# Substitutions in a minibinder against a Chloroflexota cyclic nucleotide-binding domain

The target was a cyclic nucleotide-binding domain-containing protein from Chloroflexota, possibly one domain of a longer chain.

Target sequence: MLNLSQTTAVIQSIPWFLDLSHESMTRLAAIAEMVSLEPGVTIFHEGDQHPHLYLIFEGKVRLESFVPGRGSLPFSIAEAFDVVGWSSLTPVVRQMTCTAIVESSSKMLKFSAQSLMACCESDCFLGFVIMRRLANIVASRLLTHRLQLLEIISCHK

Starting binder, 94 residues: SKYKKAMKKVLKKVKKKKKEGIVSNTFLRRTKMFFQELKNTNFSDKDKEKIVKEFEKAFDEAIKEGEKGEDYDDLFFEVMLKMANLYREVKAQN

A model of the two together, with the target as the first chain:
Amino acid sequence: MLNLSQTTAVIQSIPWFLDLSHESMTRLAAIAEMVSLEPGVTIFHEGDQHPHLYLIFEGKVRLESFVPGRGSLPFSIAEAFDVVGWSSLTPVVRQMTCTAIVESSSKMLKFSAQSLMACCESDCFLGFVIMRRLANIVASRLLTHRLQLLEIISCHK
Amino acid sequence: SKYKKAMKKVLKKVKKKKKEGIVSNTFLRRTKMFFQELKNTNFSDKDKEKIVKEFEKAFDEAIKEGEKGEDYDDLFFEVMLKMANLYREVKAQN
Repeated sequence: MLNLSQTTAVIQSIPWFLDLSHESMTRLAAIAEMVSLEPGVTIFHEGDQHPHLYLIFEGKVRLESFVPGRGSLPFSIAEAFDVVGWSSLTPVVRQMTCTAIVESSSKMLKFSAQSLMACCESDCFLGFVIMRRLANIVASRLLTHRLQLLEIISCHK
Repeated sequence: SKYKKAMKKVLKKVKKKKKEGIVSNTFLRRTKMFFQELKNTNFSDKDKEKIVKEFEKAFDEAIKEGEKGEDYDDLFFEVMLKMANLYREVKAQN
């Protein structure tokens, strides 16, 4: 288990937080928990009301969606500096949009969605940085799904 | 521009050391992210080039220290901390 100083150093090393003040990084570190997860662990299931999100520091997480008649199918791999469980922060979509399964031995920063949102609301610039990063993750996910859709369409002509 | 050429040179080195098992996937991704953040700044091209050259220097030094038996993961973590601090110093001056 990392102490506050060690957790702050981890956050300082992550380029997405380069613009944060030391005080903001310390506040973020104070609500973070470093967790280690082994391959095969299910972090959450699609549809769960799971009140946490995870910033992957090392490792890989397989993302799956249920397809009627086909079962749970993989559609993406989240890896270092991706976030899983991001819907815990979105008022419109509180349920997990996919199942997340650890694919390789992983280390992650775990945040309570409630604590992170409170932190973002009390420190608006931190909130901007966090939400900008989440927007980039969602945009990247959207692009990936759009490319997959275009591949399907090109096969059906 | 000179800083983009310097970035490509550094990324080539880091990728080579990753193939050799010395550099983790995490460090390679951190390097790419750091360079992308640097590109997105309003820093002068001269300042960007300085930061990239300092990155290369710190990386090369970390390789040499690892050859002496020091843990590469710890060394590369310290490279990223050093570069984050330099970034913040340059930002404060601008």

The target site combined a largely nonpolar stretch of helix and loop, from Ala9 to Leu20, with neighboring strands and loops carrying Phe57, Glu58, Lys60, Glu79 and Phe81. The binder faced it with helices 2 and 4.

All structures and binding outcomes came from prediction, and none was measured. Each mutant was built from and compared with the parent, the best design up to that point.

## 1. N25K, T26D and L81H

This mutant was predicted to weaken binding greatly. In the parent, Asn25 hydrogen-bonded to target Glu79, Thr26 lay against target Phe81, and Leu81 covered target Ala9, Gln12 and Ser13. The mutant had no reliable binding geometry. Polar groups at the two packing positions may have been costly.

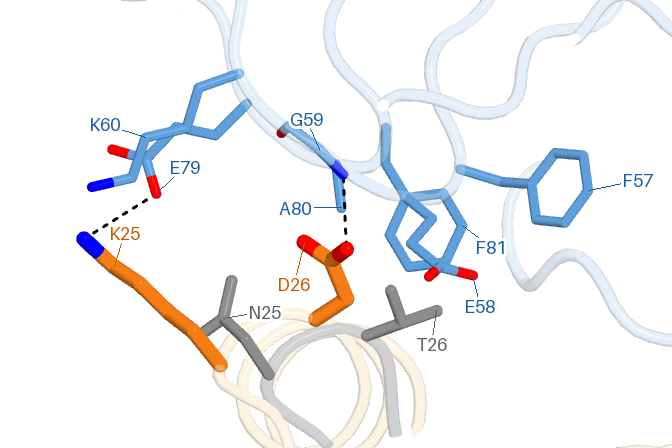
T26D and N25K near target Lys60, Glu79 and Phe81, with old side chains gray, new ones orange and target residues blue. In every panel, a dashed line is a polar contact in that particular model; the text goes by what most predictions agree on, which may be fewer bonds.

## 2. M33F and E37Q

The pair was predicted to be neutral, and the parent was retained. Phe33 touched target Pro15, Trp16 and Phe81, as methionine had. Gln37 stayed against target Leu18 but lost the glutamate's contact with target Pro15 and its salt bridge to target Arg133. That bridge appeared dispensable, unless the phenylalanine compensated.

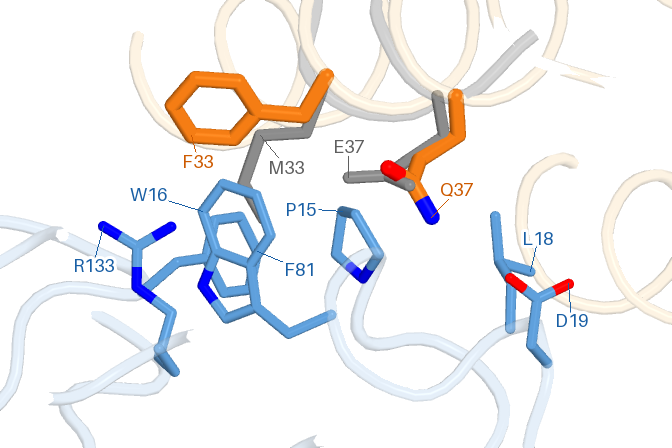
M33F and E37Q beside target Pro15, Trp16, Leu18 and Arg133.

## 3. F34L, M80F and R88M

The calculation strongly disfavored this combination, which could not be placed reliably on the target. The parent's Phe34 rested on target Leu18, while Met80 only grazed the site. Arg88 hydrogen-bonded to the backbone of target Phe17 and Leu18 and lay against target Met25. Methionine cannot donate those bonds, a plausible contribution to the decline.

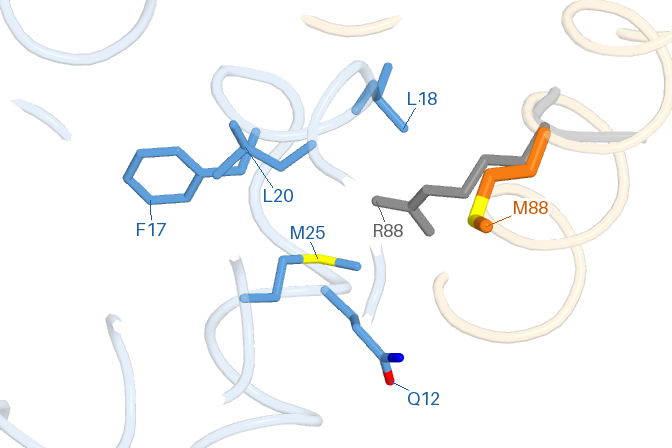
R88M, superimposed on the parent's pose, near target Phe17, Leu18 and Met25.

## 4. R30L, F34S and R88K

The predicted effect was strongly negative, and the bound arrangement became uncertain. The parent's Arg30 hydrogen-bonded to target Ser13 and lay across target Phe57 and Phe81; leucine could offer only packing. Ser34 removed the ring that had met target Leu18. Lys88 preserved the charge but lacked arginine's broad, flat hydrogen-bonding group.

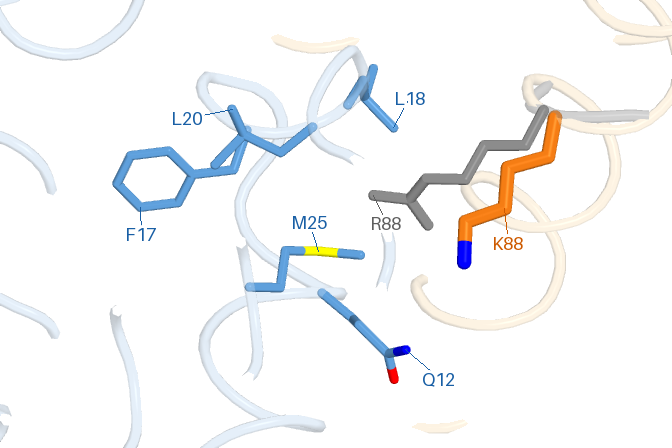
R88K, overlaid on the parent's pose, beside target Gln12, Phe17 and Leu18.

## 5. R29K and F77P

This mutant underperformed in silico. Lys29 kept the arginine's hydrogen bond to the backbone of target Ala80 but lost its salt bridge to target Glu79. Phe77 had covered target Ala9, Val10 and Ser13, whereas Pro77 made no stable contact and may have distorted helix 4. A new contact between binder Arg88 and target Gln12 did not offset these changes.

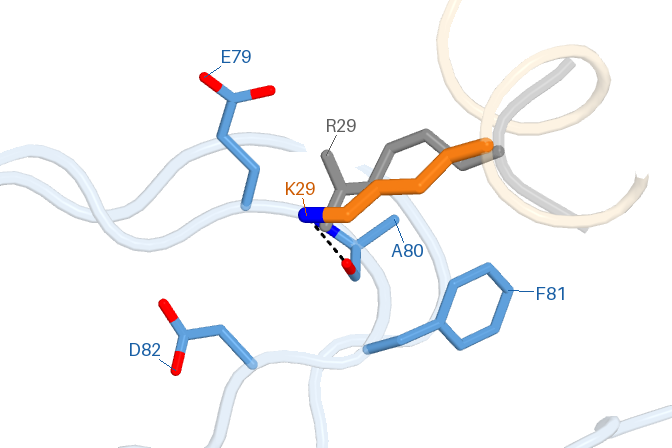
R29K near target Glu79, Ala80, Phe81 and Asp82.

## 6. F77E and Y87I

These substitutions were predicted to be highly deleterious, leaving no credible model of the complex. Glu77 put a charge where an aromatic ring had met target Ala9 and Val10. The parent's Tyr87 contacted target Leu18 and hydrogen-bonded to target Asp19, a bond isoleucine cannot make. Either change could have been responsible.

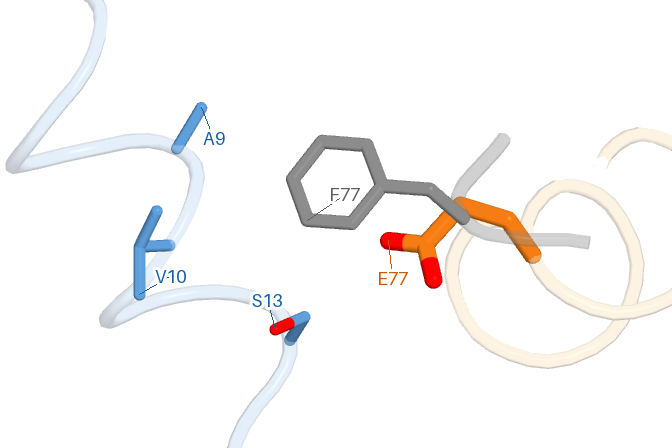
F77E beside target Ala9, Val10 and Ser13.

## 7. R29N, L81A and R88L

Predicted binding weakened sharply, and the binder's position was unresolved. All three side chains were shorter than before. Asn29 could not form the salt bridge to target Glu79, Ala81 offered less surface to the target helix around Gln12, and Leu88 had no side-chain donors for the target backbone.

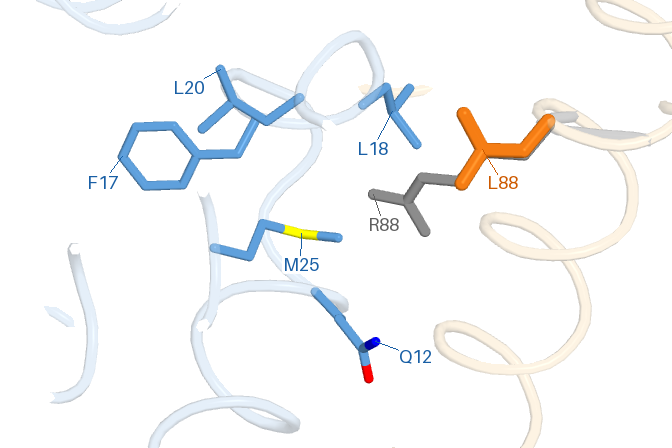
R88L, placed on the parent's pose, near target Phe17, Leu18 and Met25.

## 8. F77Q, A84E and R88Y

The mutant underperformed by a wide margin in silico and gave no dependable pose. Gln77 made a hydrophobic packing position polar, and Tyr88 exchanged a flexible donor for a rigid ring. The parent's Ala84 lightly touched target Gln12 and Leu18, so glutamate may have crowded that space.

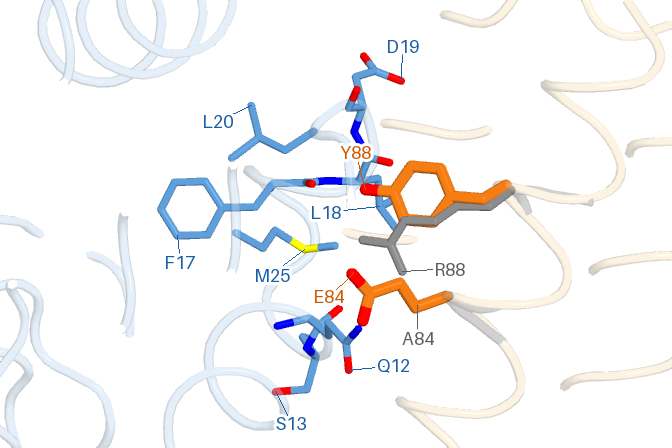
R88Y and A84E, superimposed on the parent's pose, near target Gln12, Phe17 and Leu18.

## 9. F77K and R88K

The two lysines were strongly disfavored by the calculation. No trustworthy interface emerged to replace the packing of Phe77 on the target helix and the bonds from Arg88 to the target loop. Long, positive side chains did not suffice, although the cost of each could not be separated.

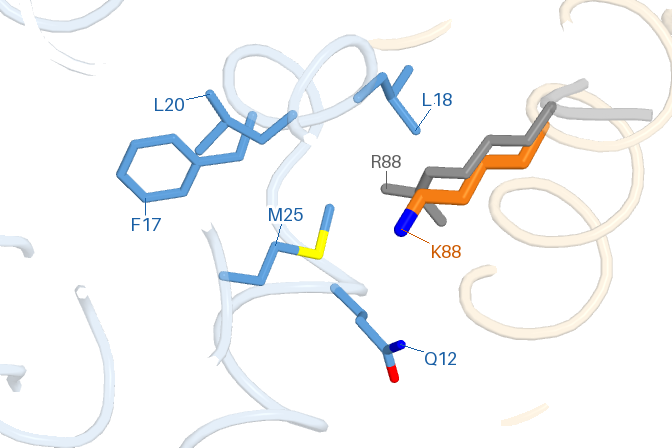
R88K near target Gln12, Phe17, Leu18 and Met25.

## 10. N25D, T26S and M80H

This mutant was predicted to strengthen binding and became the parent. Asp25 exchanged the hydrogen bond to target Glu79 for a salt bridge to target Lys60. Ser26 only brushed target Phe81, on which threonine had rested, and His80 remained peripheral. Binder Arg29 and Leu81 also lost packing against target Phe81 and Ser13, respectively. The new charge pair was a plausible source of the gain, but was not tested alone.

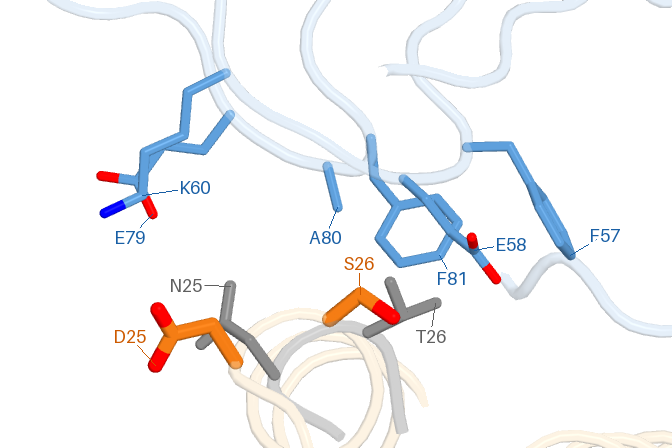
T26S and N25D beside target Glu58, Lys60, Glu79 and Phe81.

## 11. S26M, R29W and F34I

The predicted effect was large and negative, with no well-defined complex. Met26 added bulk where serine had skirted the target surface near Glu58 and Ala80. Trp29 gave up the charge that paired with target Glu79, and Ile34 replaced the ring against target Leu18 with a branched side chain. Crowding and lost complementarity were both possible causes.

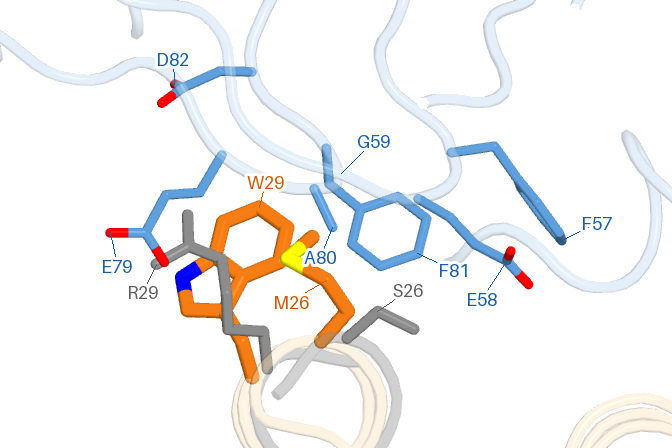
S26M and R29W, overlaid on the parent's pose, near target Glu58, Glu79, Ala80 and Phe81.

## 12. R29K and R30Q

The pair outperformed the parent in silico and was carried forward. Lys29 retained the backbone bond to target Ala80, while its salt bridge moved from target Glu79 to Asp82. Gln30 left target Phe57, still touched target Pro15 and Phe81, and gained a hydrogen bond to the backbone of target Ser13, which its shorter amide may have suited. This suggested that proline was the main liability in mutant 5, although the parents differed.

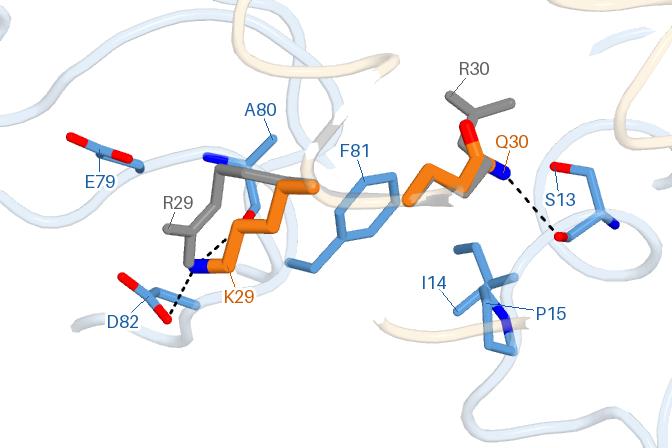
R30Q and R29K near target Ser13, Pro15, Ala80 and Asp82.

## 13. K8A, S24T and F27Q

These substitutions were predicted to be beneficial and were adopted. None of the original residues had contacted the target consistently. Thr24, in the loop before helix 2, now packed against and hydrogen-bonded to target Glu58. Gln27 grazed the same residue, while Ala8 in helix 1 stayed out of contact.

Nearby, binder Asp25 gained packing against target Lys60, and binder Ser26 met target Glu58 and hydrogen-bonded to the backbone of target Gly59. The start of helix 2 appeared better seated.

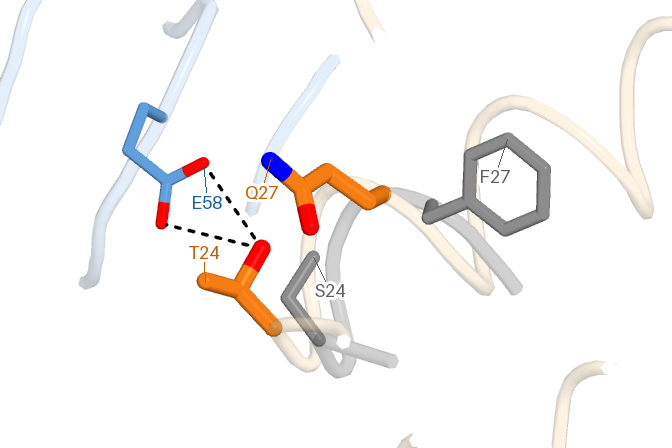
S24T and F27Q beside target Glu58.

## 14. E37D, Y87Q and R88E

This combination was predicted to weaken binding severely and yielded no convincing pose. Asp37 shortened the reach toward target Arg133, and Gln87 removed the ring lying on target Leu18 and Asp19. Arg88 had bonded to the backbone of target Gln12, Phe17 and Leu18, so glutamate probably faced carbonyl oxygens to which it could donate nothing.

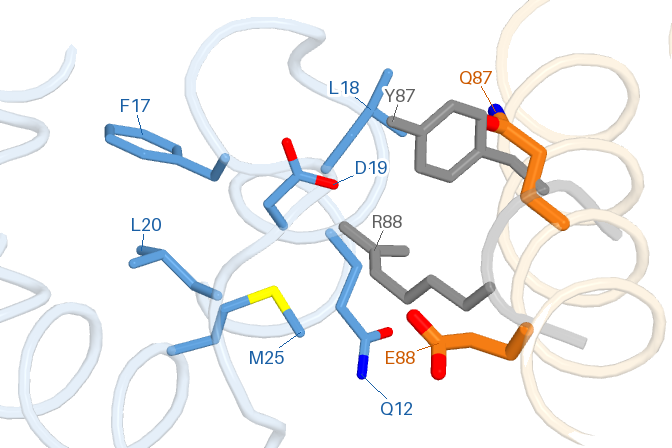
R88E and Y87Q, placed on the parent's pose, near target Gln12, Phe17, Leu18 and Asp19.

## 15. T24S, S26T and T41S

The calculation disfavored these conservative substitutions. Ser24 lost its hold on target Glu58. Thr26 lay against target Ala80 and Phe81, giving up serine's contacts with target Glu58 and Gly59. Loop position 41 made no stable contact in either form.

Binder Lys29 gained packing on target Phe81 but lost the salt bridge it made to target Glu79 in this parent, and binder Tyr87 lost its hydrogen bond to target Asp19. Moving a methyl group from position 24 to 26 may have shifted the binder.

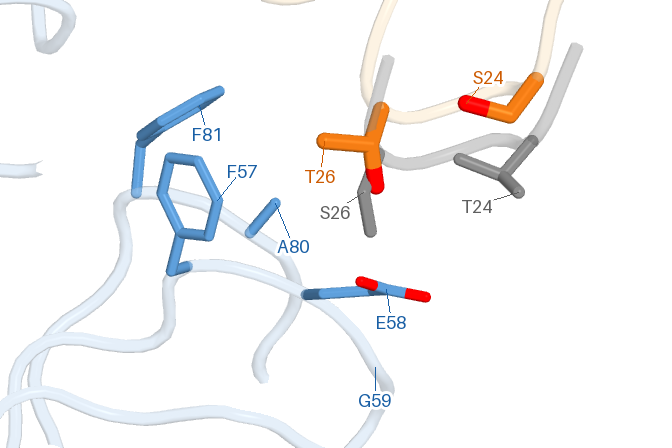
S26T and T24S near target Glu58, Gly59, Ala80 and Phe81.

## 16. K29G, E37S and L81M

The mutant was predicted to be highly deleterious. Gly29 lost the bonds to target Glu79 and Ala80 and may have loosened helix 2. Ser37 barely reached target Pro15, Leu18 and Arg133. Met81 kept leucine's contact with target Gln12 but traded target Ser13 for Ala9. Binder Thr24, Gln30 and Arg88 also lost some packing, suggesting a disturbance across the interface.

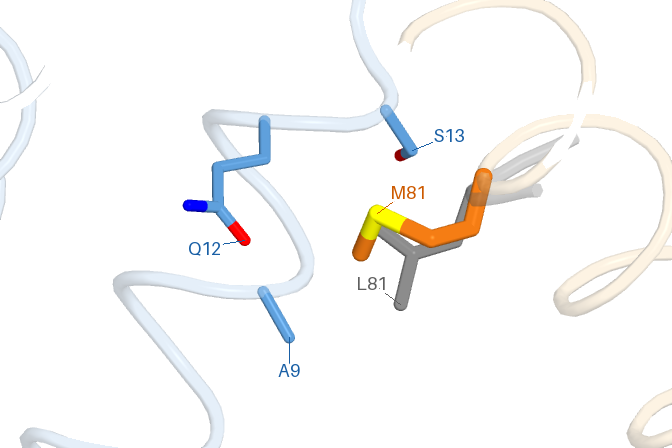
L81M beside target Ala9, Gln12 and Ser13.

## Final design and preferences of the site

Mutant 13 was the best design and far outperformed the starting binder in silico, with a confidently modelled interface. It carried K8A, S24T, N25D, T26S, F27Q, R29K, R30Q and M80H.

Final sequence: SKYKKAMAKVLKKVKKKKKEGIVTDSQLKQTKMFFQELKNTNFSDKDKEKIVKEFEKAFDEAIKEGEKGEDYDDLFFEVHLKMANLYREVKAQN

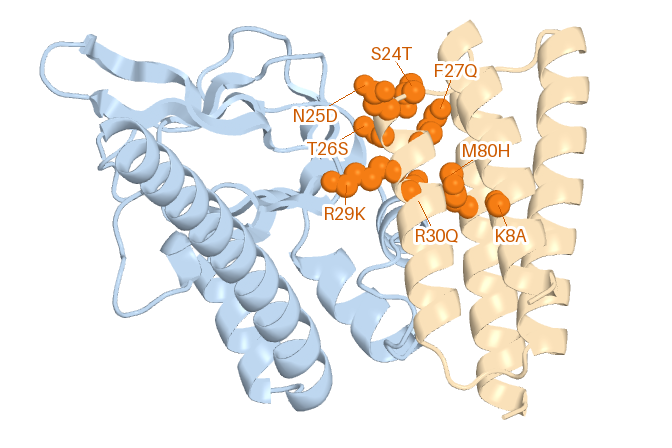
The final complex, with the target pale blue, the binder pale orange and side chains differing from the start as orange spheres.

The predictions favored short polar residues around the start of helix 2: Thr24 against target Glu58, Asp25 paired with target Lys60, and Ser26 at the backbone of target Gly59. They also favored a long, positive residue at position 29 for the acidic loop around target Ala80, and Gln30 at the backbone of target Ser13.

Hydrophobic binder residues carried the center, with methionine or phenylalanine at position 33 on target Pro15, Phe34 on target Leu18, and Phe77 and Leu81 along the target helix. Binder Tyr87 and Lys91 engaged target Asp19, while Arg88 supplied hydrogen bonds to the adjoining target backbone. Position 37 accepted glutamate or glutamine, whereas shorter residues appeared only in disfavored mutants.

The calculations argued against replacing Phe34, Tyr87 or Arg88, putting polar residues or proline at position 77, enlarging Ser26, or removing the charge at position 29. Because every mutant combined substitutions, these preferences for individual positions remained inferences.